Substitutions in an antibody Fv against a DUF2188 domain-containing protein

The target was a DUF2188 domain-containing protein from Actinomycetes: MTWYWRFLDPDGELMKDDDGGPAGRGVEFPTQSDAESWIGEHWRHLAESGVDSVILYEDERQVYGPMSLQPPE

The starting Fv, numbered sequentially along each chain (H: heavy, L: light, target residues unprefixed), was: VH: QVQLKESGPGLVAPSQSLSITCTVSGFSLTTNHPHWVRQPPGKGLEWLGVIIFVFMADYNSALMSRLSINRDNSKSQVFLKLNSLQTDDTAIYYCARDGDDGTRYLAYWGQGTLVTVSA VL: DIQMTQSPASLSASVGETVTITCRASENIDDNLAWYQHKQGKSPQLLVYNADDLAEGVPSRFSGSGSGTQFSLKINSLQPEDFGSYYCQHHYAVPLTFGGGTKLEIK

Predicted structure:
């Protein structure tokens, strides 16, 4: 089982890396807890890099998301 | 000794907003996530949403235009806000914590708080 | 969204009987199925998670089974405290959805 994040831009489009694949595709976690800890450490940098929302996957299963990285009003 | 307790307004008029507070103890909001569930009178259970971390919340799509979930870790509280209330929003509202490993079964439930939306 | 179809909607039984409640998912959810007991005036209580894992403190007369799309909750030797409503819920992905419920009444 492989946990990972996918990132959407403000237009709701999947963000890509330099190779044309999904951004973040090389960053994988063995557990949901590890994935959640990682997003907790990196969300500010992701938001500053143009990520508007995130999706949590386990293998092909979309577990959570899209979830906004924008502070609530 | 995981505990959750909902506190809500009781009676609210249509078109106004509902705010409910879930106060938790016995676990950290950074490791386990309360979900919100409601039950209208004489009906079944309906999942409303969850907040994972910071501002990252996920919602029942039928309600997401009116619904927001926020949290305050320093107070051990999660907040539900539902806008533009209708009479069919009358329900008992629960907060319930996920499983120990974050699996999305609801292991611990609050007592619930009845909210009546009536003119 | 994954829809949960629960049956029967109501069931009458006597103390000491064995009953089975079923739940069907609209798509494969592997073993991501929970069962709850909900008595009027109380909050729901988790009975089973991951299809067949018994929650802490739940009597062994309760058991869950199934995988994929078909699931069952079995209650052996019914006790007076077992009467109430039962709900299944998938925990495969959000949105979480519940079955319509089964009201278990004393015959």
């Amino acid at each position: 089982m492989t946990w990972y994040w996918r990132f959407l831009d403000p237009d709701g489009e999947l963000m890509k890396d330099d190779d044309g694949g999904p951004a973040g595709r090389g960053v994988e976690f063995p557990t949901q807890s590890d994935a959640e800890s990682w997003i907790g450490e990196h969300w500010r940098h992701l938001a500053e890099s143009g990520v508007d929302s995130v999706i949590l996957y386990e293998d092909e299963r979309q577990v959570y998301g899209p979830m906004s990285l924008q502070p609530p009003e | 000794q995981v505990q959750l307790k909902e506190s809500g307004p009781g009676l609210v008029a249509p078109s106004q907003s509902l705010s409910i507070t879930c106060t938790v103890s016995g676990f950290s909001l950074t490791t386990n996530h309360p979900h919100w569930v409601r039950q209208p009178p004489g009906k079944g259970l309906e999942w409303l949403g969850v907040i994972i971390f910071v501002f990252m919340a996920d919602y029942n799509s039928a309600l997401m235009s009116r619904l927001s979930i926020n949290r305050d870790n320093s107070k051990s509280q999660v907040f539900l806000k539902l806008n533009s209330l209708q009479t069919d929003d009358t329900a008992i509202y629960y907060c319930a914590r996920d499983g120990d490993d974050g699996t999305r079964y609801l292991a611990y439930w609050g007592q619930g708080t009845l909210v009546t939306v009536s003119a | 969204d994954i829809q949960m179809t629960q049956s029967p909607a109501s069931l009458s039984a006597s103390v000491g009987e064995t009953v089975t409640i079923t739940c069907r998912a609209s798509e494969n959810i592997d073993d991501n199925l929970a069962w709850y007991q909900h008595k009027q005036g109380k909050s729901p209580q988790l009975l089973v998670y991951n299809a067949d894992d018994l929650a802490e403190g739940v009597p062994s007369r309760f058991s869950g089974s199934g995988s994929g799309t078909q699931f069952s909750l079995k209650i052996n030797s019914l006790q007076p405290e077992d009467f109430g409503s039962y709900y299944c819920q998938h925990h495969y992905a959000v949105p979480l959805t519940f079955g319509g419920g089964t009201k278990l009444e004393i015959k």

All structures and outcomes here were computed, and none was tested at the bench.

For H:F55G, the first trial, the model expected binding to fall. This CDR-H2 phenylalanine had rested against the target's helical W43 and the loop from L69 to P72. Glycine kept no lasting contact, and H:F53 also came away from W43. The ring probably mattered because it covered a largely nonpolar patch.

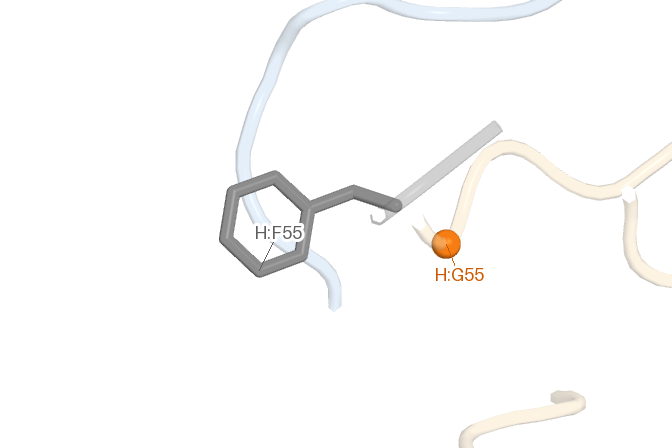
H:F55G, with the old binder overlaid on the new pose, the old side chain gray, the new residue orange, and no target residue (blue in other close-ups) near enough to draw. Only one of the repeated predictions is pictured each time, with dashes for its possible hydrogen bonds; the text follows the consensus of the predictions, so the two can differ.

For the H:M56L variant, we expected binding on par with the running best's. Leucine kept methionine's contacts with I39, M67 and L69 and added target V54, while H:I52 lost E36. Either hydrophobic side chain seemed to suit this site, and the starting design stayed.

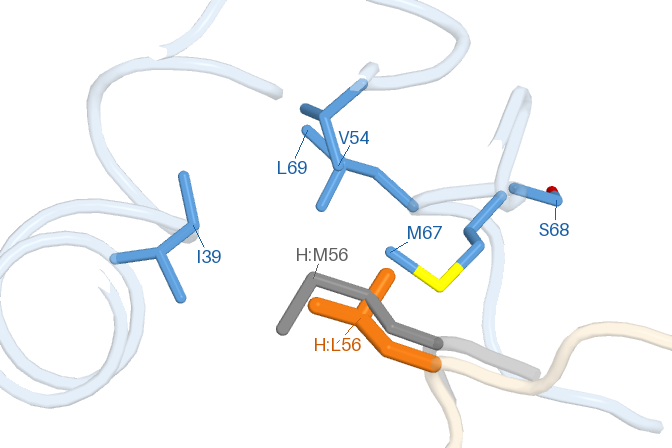
H:M56L among target I39, V54, M67 and L69.

With H:R104D in CDR-H3, the predicted result was a loss in binding relative to the running best. Arginine had hydrogen-bonded to Q32 and lain across V63 and Y64, close to the positive R61. Aspartate removed that like-charge pairing and hydrogen-bonded to Q32 and Y64, but gave up V63, while H:D98 came near the negative E36. Arginine's reach may have outweighed its awkward charge.

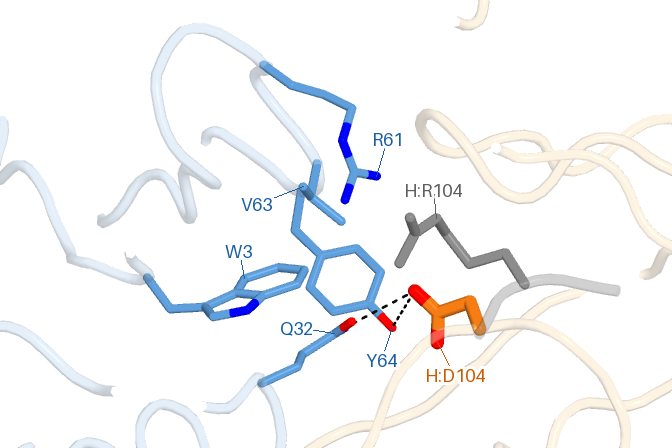
H:R104D with target Q32, R61, V63 and Y64.

Checked in silico, H:D58E + H:G102L looked like a severe downgrade. H:D58 in CDR-H2 had hydrogen-bonded to the G65 backbone and touched M67, and the backbone of H:G102 in CDR-H3 had bonded to Q32. The variant could not be placed reliably, so neither the longer acid nor the bulky leucine could be singled out.

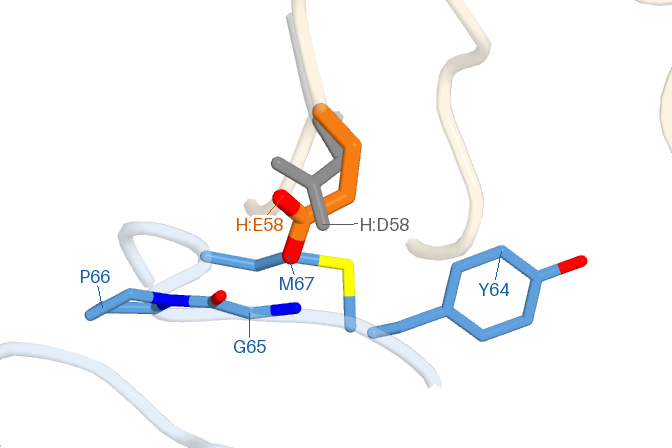
H:D58E, overlaid on the earlier design's pose, beside target Y64, G65, P66 and M67.

The modelled H:M56L + L:N32Y variant looked like neither a better nor a worse binder than the running best. Leucine again reached target V54, and the CDR-L1 tyrosine leaned on R61, which asparagine had only grazed. The added contact brought no evident benefit, and the pair was dropped.

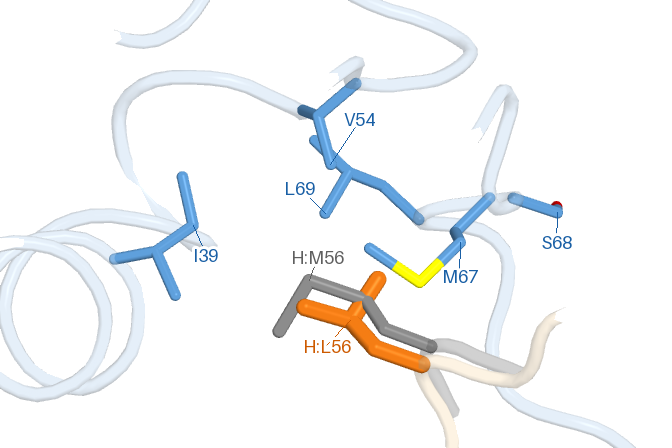
H:M56L with target I39, V54, M67 and L69.

As for H:I52V + L:N32W + L:Y92E + L:V94Y, predicted binding suffered badly. H:I52 had sat against E36, Y64 and M67, and L:N32 at the fringe of R61. In CDR-L3, L:Y92 and L:V94 had used their backbones to hydrogen-bond to R61 and V63 on a target strand. No dependable pose emerged to show which change did the harm.

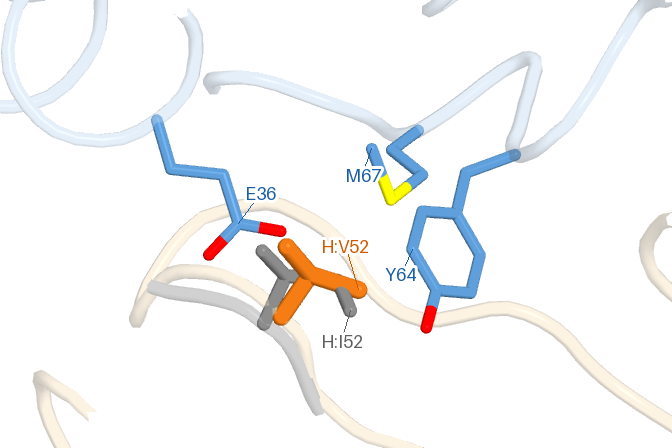
H:I52V, overlaid on the earlier design's pose, near target E36, Y64 and M67.

For H:V54G + L:V94T, the model expected binding to rise, and this became the running best. Threonine preserved the backbone pairing with V63 and the contact with Y64, and added a side-chain hydrogen bond to the V63 backbone. H:54 made no stable contact before or after, and H:M56 lost M67. Adding a hydroxyl while keeping valine's shape plausibly suited the strand edge, though neither substitution was tested alone.

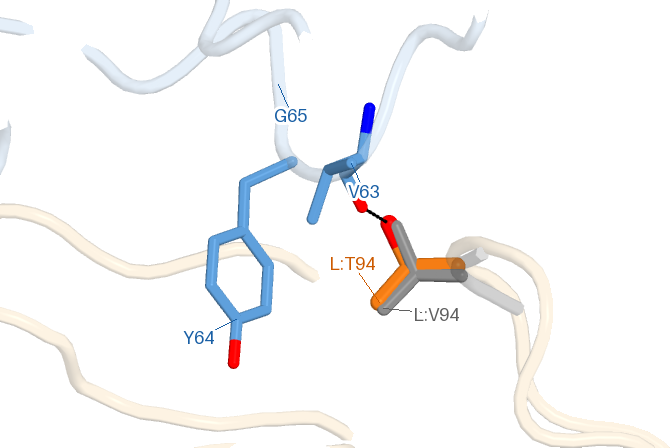
L:V94T beside target V63, Y64 and G65.

For the H:R104V variant, we expected weaker binding than the running best's. Valine still touched Y64 but lost V63 and the hydrogen bond to Q32. As with aspartate, removing the positive charge near R61 apparently did not pay for shortening the side chain.

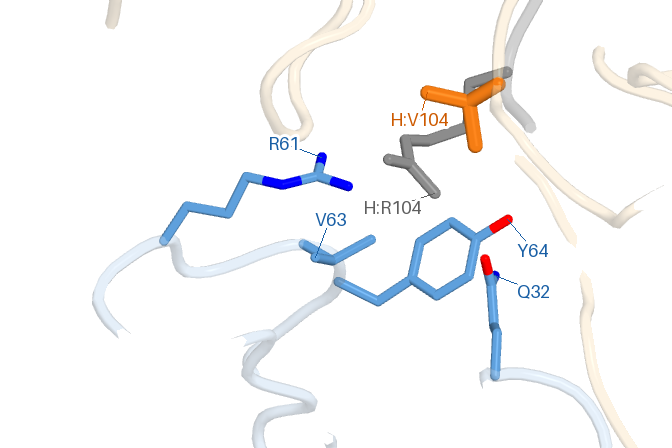
H:R104V with target Q32, R61, V63 and Y64.

With H:I52P + H:D58G + H:D101E + L:H91N, the computed result was a large loss in binding. Proline kept Y64 and M67 but lost E36, and glycine surrendered the hydrogen bond to G65 and most of the contact with M67. H:101 and L:91 stayed peripheral. H:H33 shifted its packing from E36 to Y64, and H:F53 left G40 and W43 for W5, suggesting that the substitutions together loosened the hold on the target's helical face.

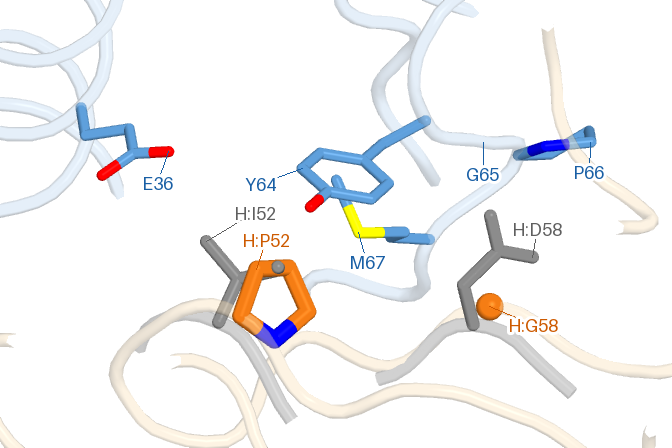
H:I52P + H:D58G with target E36, Y64, G65 and M67.

Checked in silico, H:F53R looked like an upgrade, and it was carried forward. Phenylalanine had touched G40 and W43, whereas arginine kept only G40. Its CDR-H2 neighbour H:M56, however, gained target W43, V54 and M67. No salt bridge appeared, so the benefit may have been indirect, with the loop settling more closely on the hydrophobic surface.

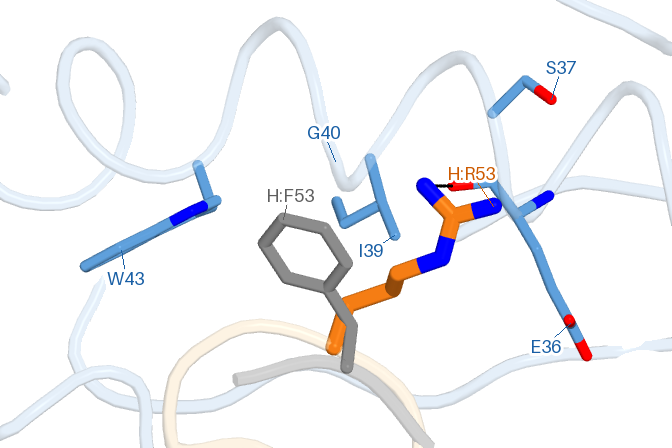
H:F53R near target E36, S37, G40 and W43.

The modelled H:F55Y + H:G102A + H:T103N + H:R104D variant looked no better or worse a binder than the running best, and was not kept. Tyrosine reproduced phenylalanine's contacts, alanine retained the backbone bond to Q32 while packing against Q32 and S33, and H:103 remained marginal. Aspartate again lost V63 and bonded to Y64, while H:R53 formed a salt bridge with E36. Since H:R104D alone had been harmful, these other gains may have offset it.

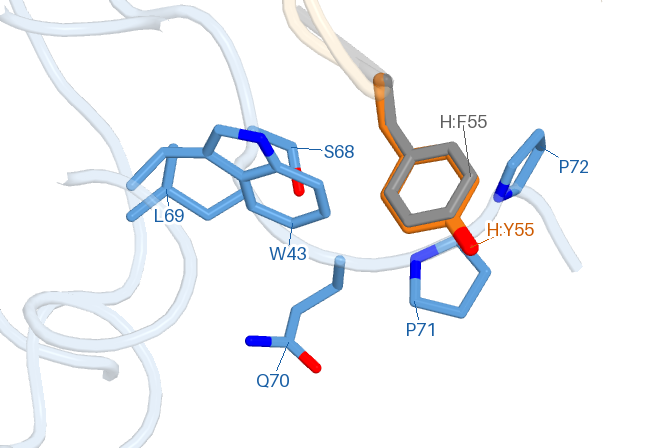
H:F55Y against target W43, L69, Q70, P71 and P72.

As for H:R53I + H:R104K + L:Y92D + L:T94R, predicted binding suffered greatly. The set replaced the arginine beside G40 along with the CDR-H3 and CDR-L3 residues holding the strand from R61 to Y64. The pose was too uncertain for contacts to explain the loss.

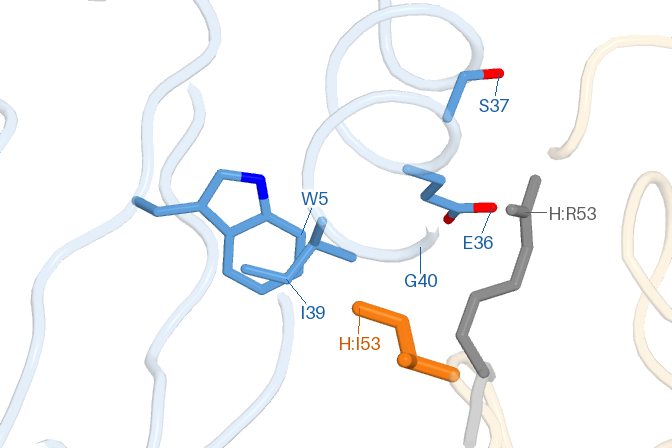
H:R53I, overlaid on the earlier design's pose, near target W5, E36, I39 and G40.

For H:H35F + H:I52V + H:R53Y + H:F55V, the model expected binding to fall. The new CDR-H1 phenylalanine packed against Y64, which histidine had only brushed, and H:52 and H:53 kept their partners. H:V55 held W43 and most of the loop but lost Q70. Smaller hydrophobic side chains or removal of the arginine could have been responsible, but the contacts changed too little to say.

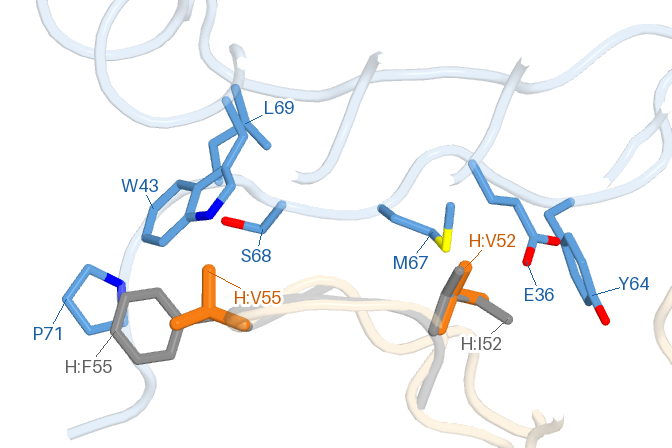
H:F55V + H:I52V with target E36, W43, Y64, M67, L69 and P71.

For the H:R104K + L:N32T variant, we expected binding weaker than the running best's. Lysine kept Y64 but traded the Q32 bond and V63 packing for a hydrogen bond to the V63 backbone, while L:T94 lost its own bonds there. L:32 still only skimmed R61. Lysine may have competed with the light chain for the strand edge, although this trial did not isolate it.

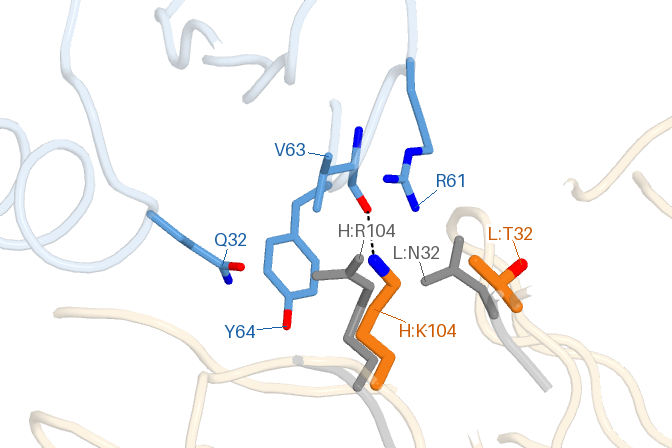
H:R104K + L:N32T with target Q32, R61, V63 and Y64.

With H:G54V + H:M56L + H:G102N + L:A93N, the predicted result was a gain in binding, making this the running best. The restored H:V54 now packed against W43. In CDR-L3, where alanine had hardly reached the target, asparagine hydrogen-bonded to the Q62 backbone and touched V63. Framework H:N70 also met P72. Against that, leucine held I39, V54 and M67 on the target but lost W43 and L69, H:102 lost its bond to Q32, and H:R53 left G40. The new strand bond and valine packing were plausible contributors, but no single substitution could be credited.

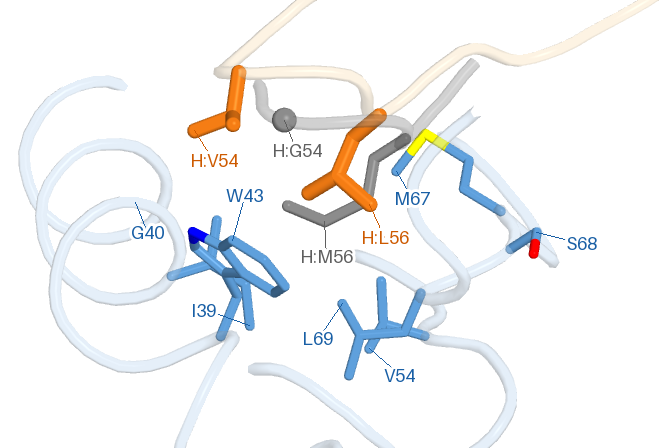
H:M56L + H:G54V among target I39, W43, V54, M67 and L69.

Checked in silico, H:T103G looked like a wash and was not retained. Neither residue made lasting contact with the target, which probably explained why this CDR-H3 side chain was dispensable.

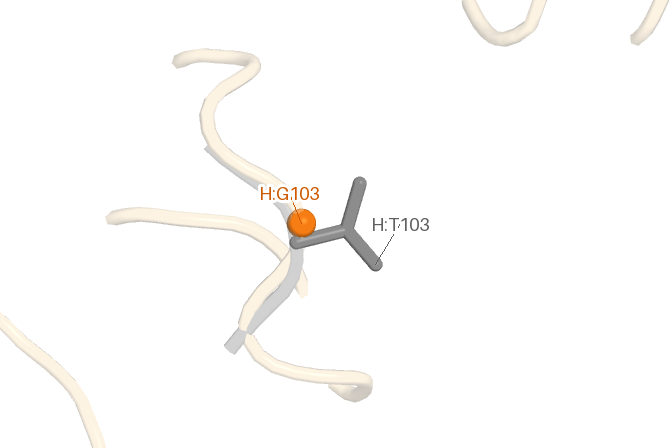
H:T103G, with no target residue near enough to draw.

The modelled H:F55S + L:Y92T variant looked like a worse binder than the running best. Serine abandoned W43 and the loop from L69 to P72, as glycine had. Threonine still touched R61 but lost the backbone hydrogen bond, and L:N93 let go of Q62. New interactions, including a salt bridge from L:D30 to R61, apparently could not make up for disturbing both the nonpolar patch and the strand.

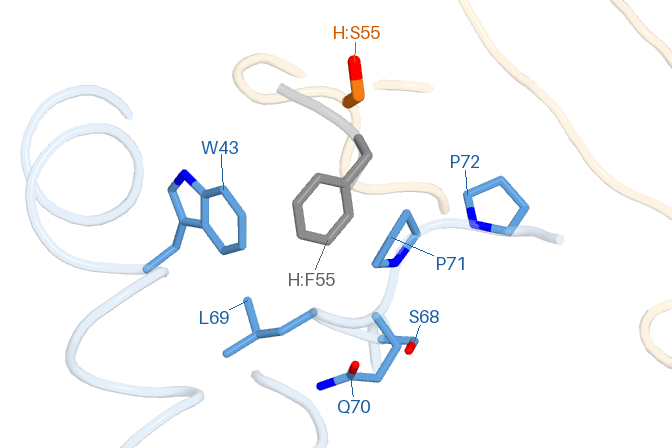
H:F55S with target W43, L69, Q70, P71 and P72.

As for H:F55W + H:L56N + H:R104H + L:Y92N, predicted binding suffered heavily. Tryptophan left Q70 through P72 and took over leucine's former partners, while the polar H:N56 scarcely reached the target. Histidine bonded to Y64 but lost V63. L:N92 preserved the R61 contacts, yet H:D58 and L:N93 lost their bonds to the target backbone. A larger ring beside a newly polar neighbour may have pushed CDR-H2 out of register.

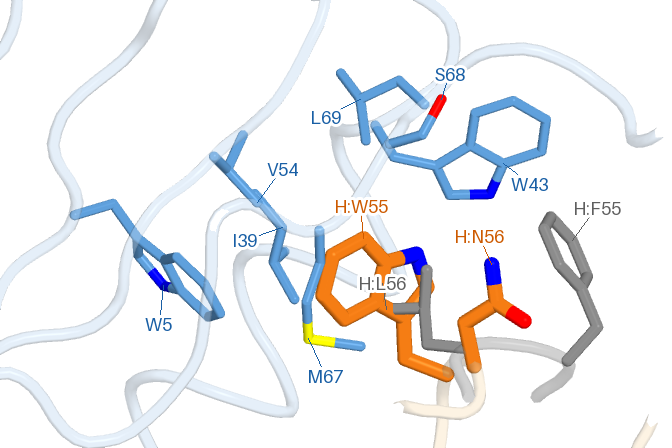
H:F55W + H:L56N, with the old binder overlaid on the new pose, among target W5, I39, W43, V54, M67 and L69.

The overall best design carried H:F53R + H:M56L + H:G102N + L:A93N + L:V94T, with H:54 back at its original valine. It was predicted to bind far better than the start, through a confidently modelled interface.

Its sequence was: VH: QVQLKESGPGLVAPSQSLSITCTVSGFSLTTNHPHWVRQPPGKGLEWLGVIIRVFLADYNSALMSRLSINRDNSKSQVFLKLNSLQTDDTAIYYCARDGDDNTRYLAYWGQGTLVTVSA VL: DIQMTQSPASLSASVGETVTITCRASENIDDNLAWYQHKQGKSPQLLVYNADDLAEGVPSRFSGSGSGTQFSLKINSLQPEDFGSYYCQHHYNTPLTFGGGTKLEIK

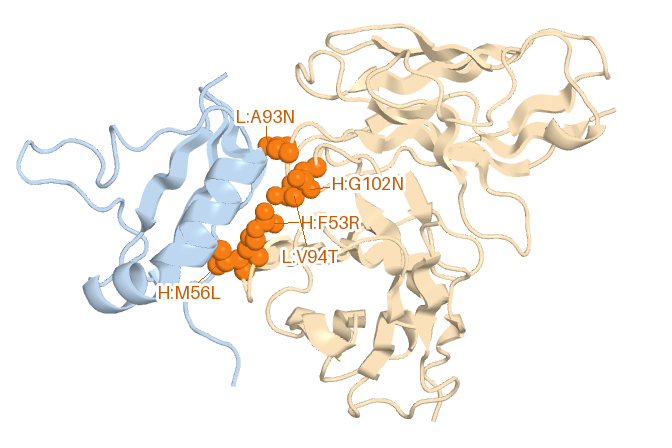
The final complex, with the target pale blue, the binder pale orange and side chains that differ from the start as orange spheres.

Against this target, the predictions favored a largely hydrophobic CDR-H2: phenylalanine, or perhaps tyrosine, at H:55 across W43 and the proline-rich loop, valine at H:54 beside W43, leucine or methionine at H:56 against I39 and M67, and H:V50 and H:I52 on Y64. Arginine was preferred to phenylalanine at H:53, ending up against E36, while H:H33 hydrogen-bonded to E36 and H:D58 to the G65 backbone.

Along the strand from R61 to Y64, they favored hydrogen bonds from the L:Y92 backbone and from small polar residues, asparagine at L:93 and threonine at L:94, with the long arginine at H:104 covering V63 and Y64 despite nearby R61. They generally disfavored small residues at H:55, replacements for H:R104, and combinations that altered H:I52 or H:D58, made H:56 polar or put a bulky side chain at L:94, although those combined trials left individual effects unresolved.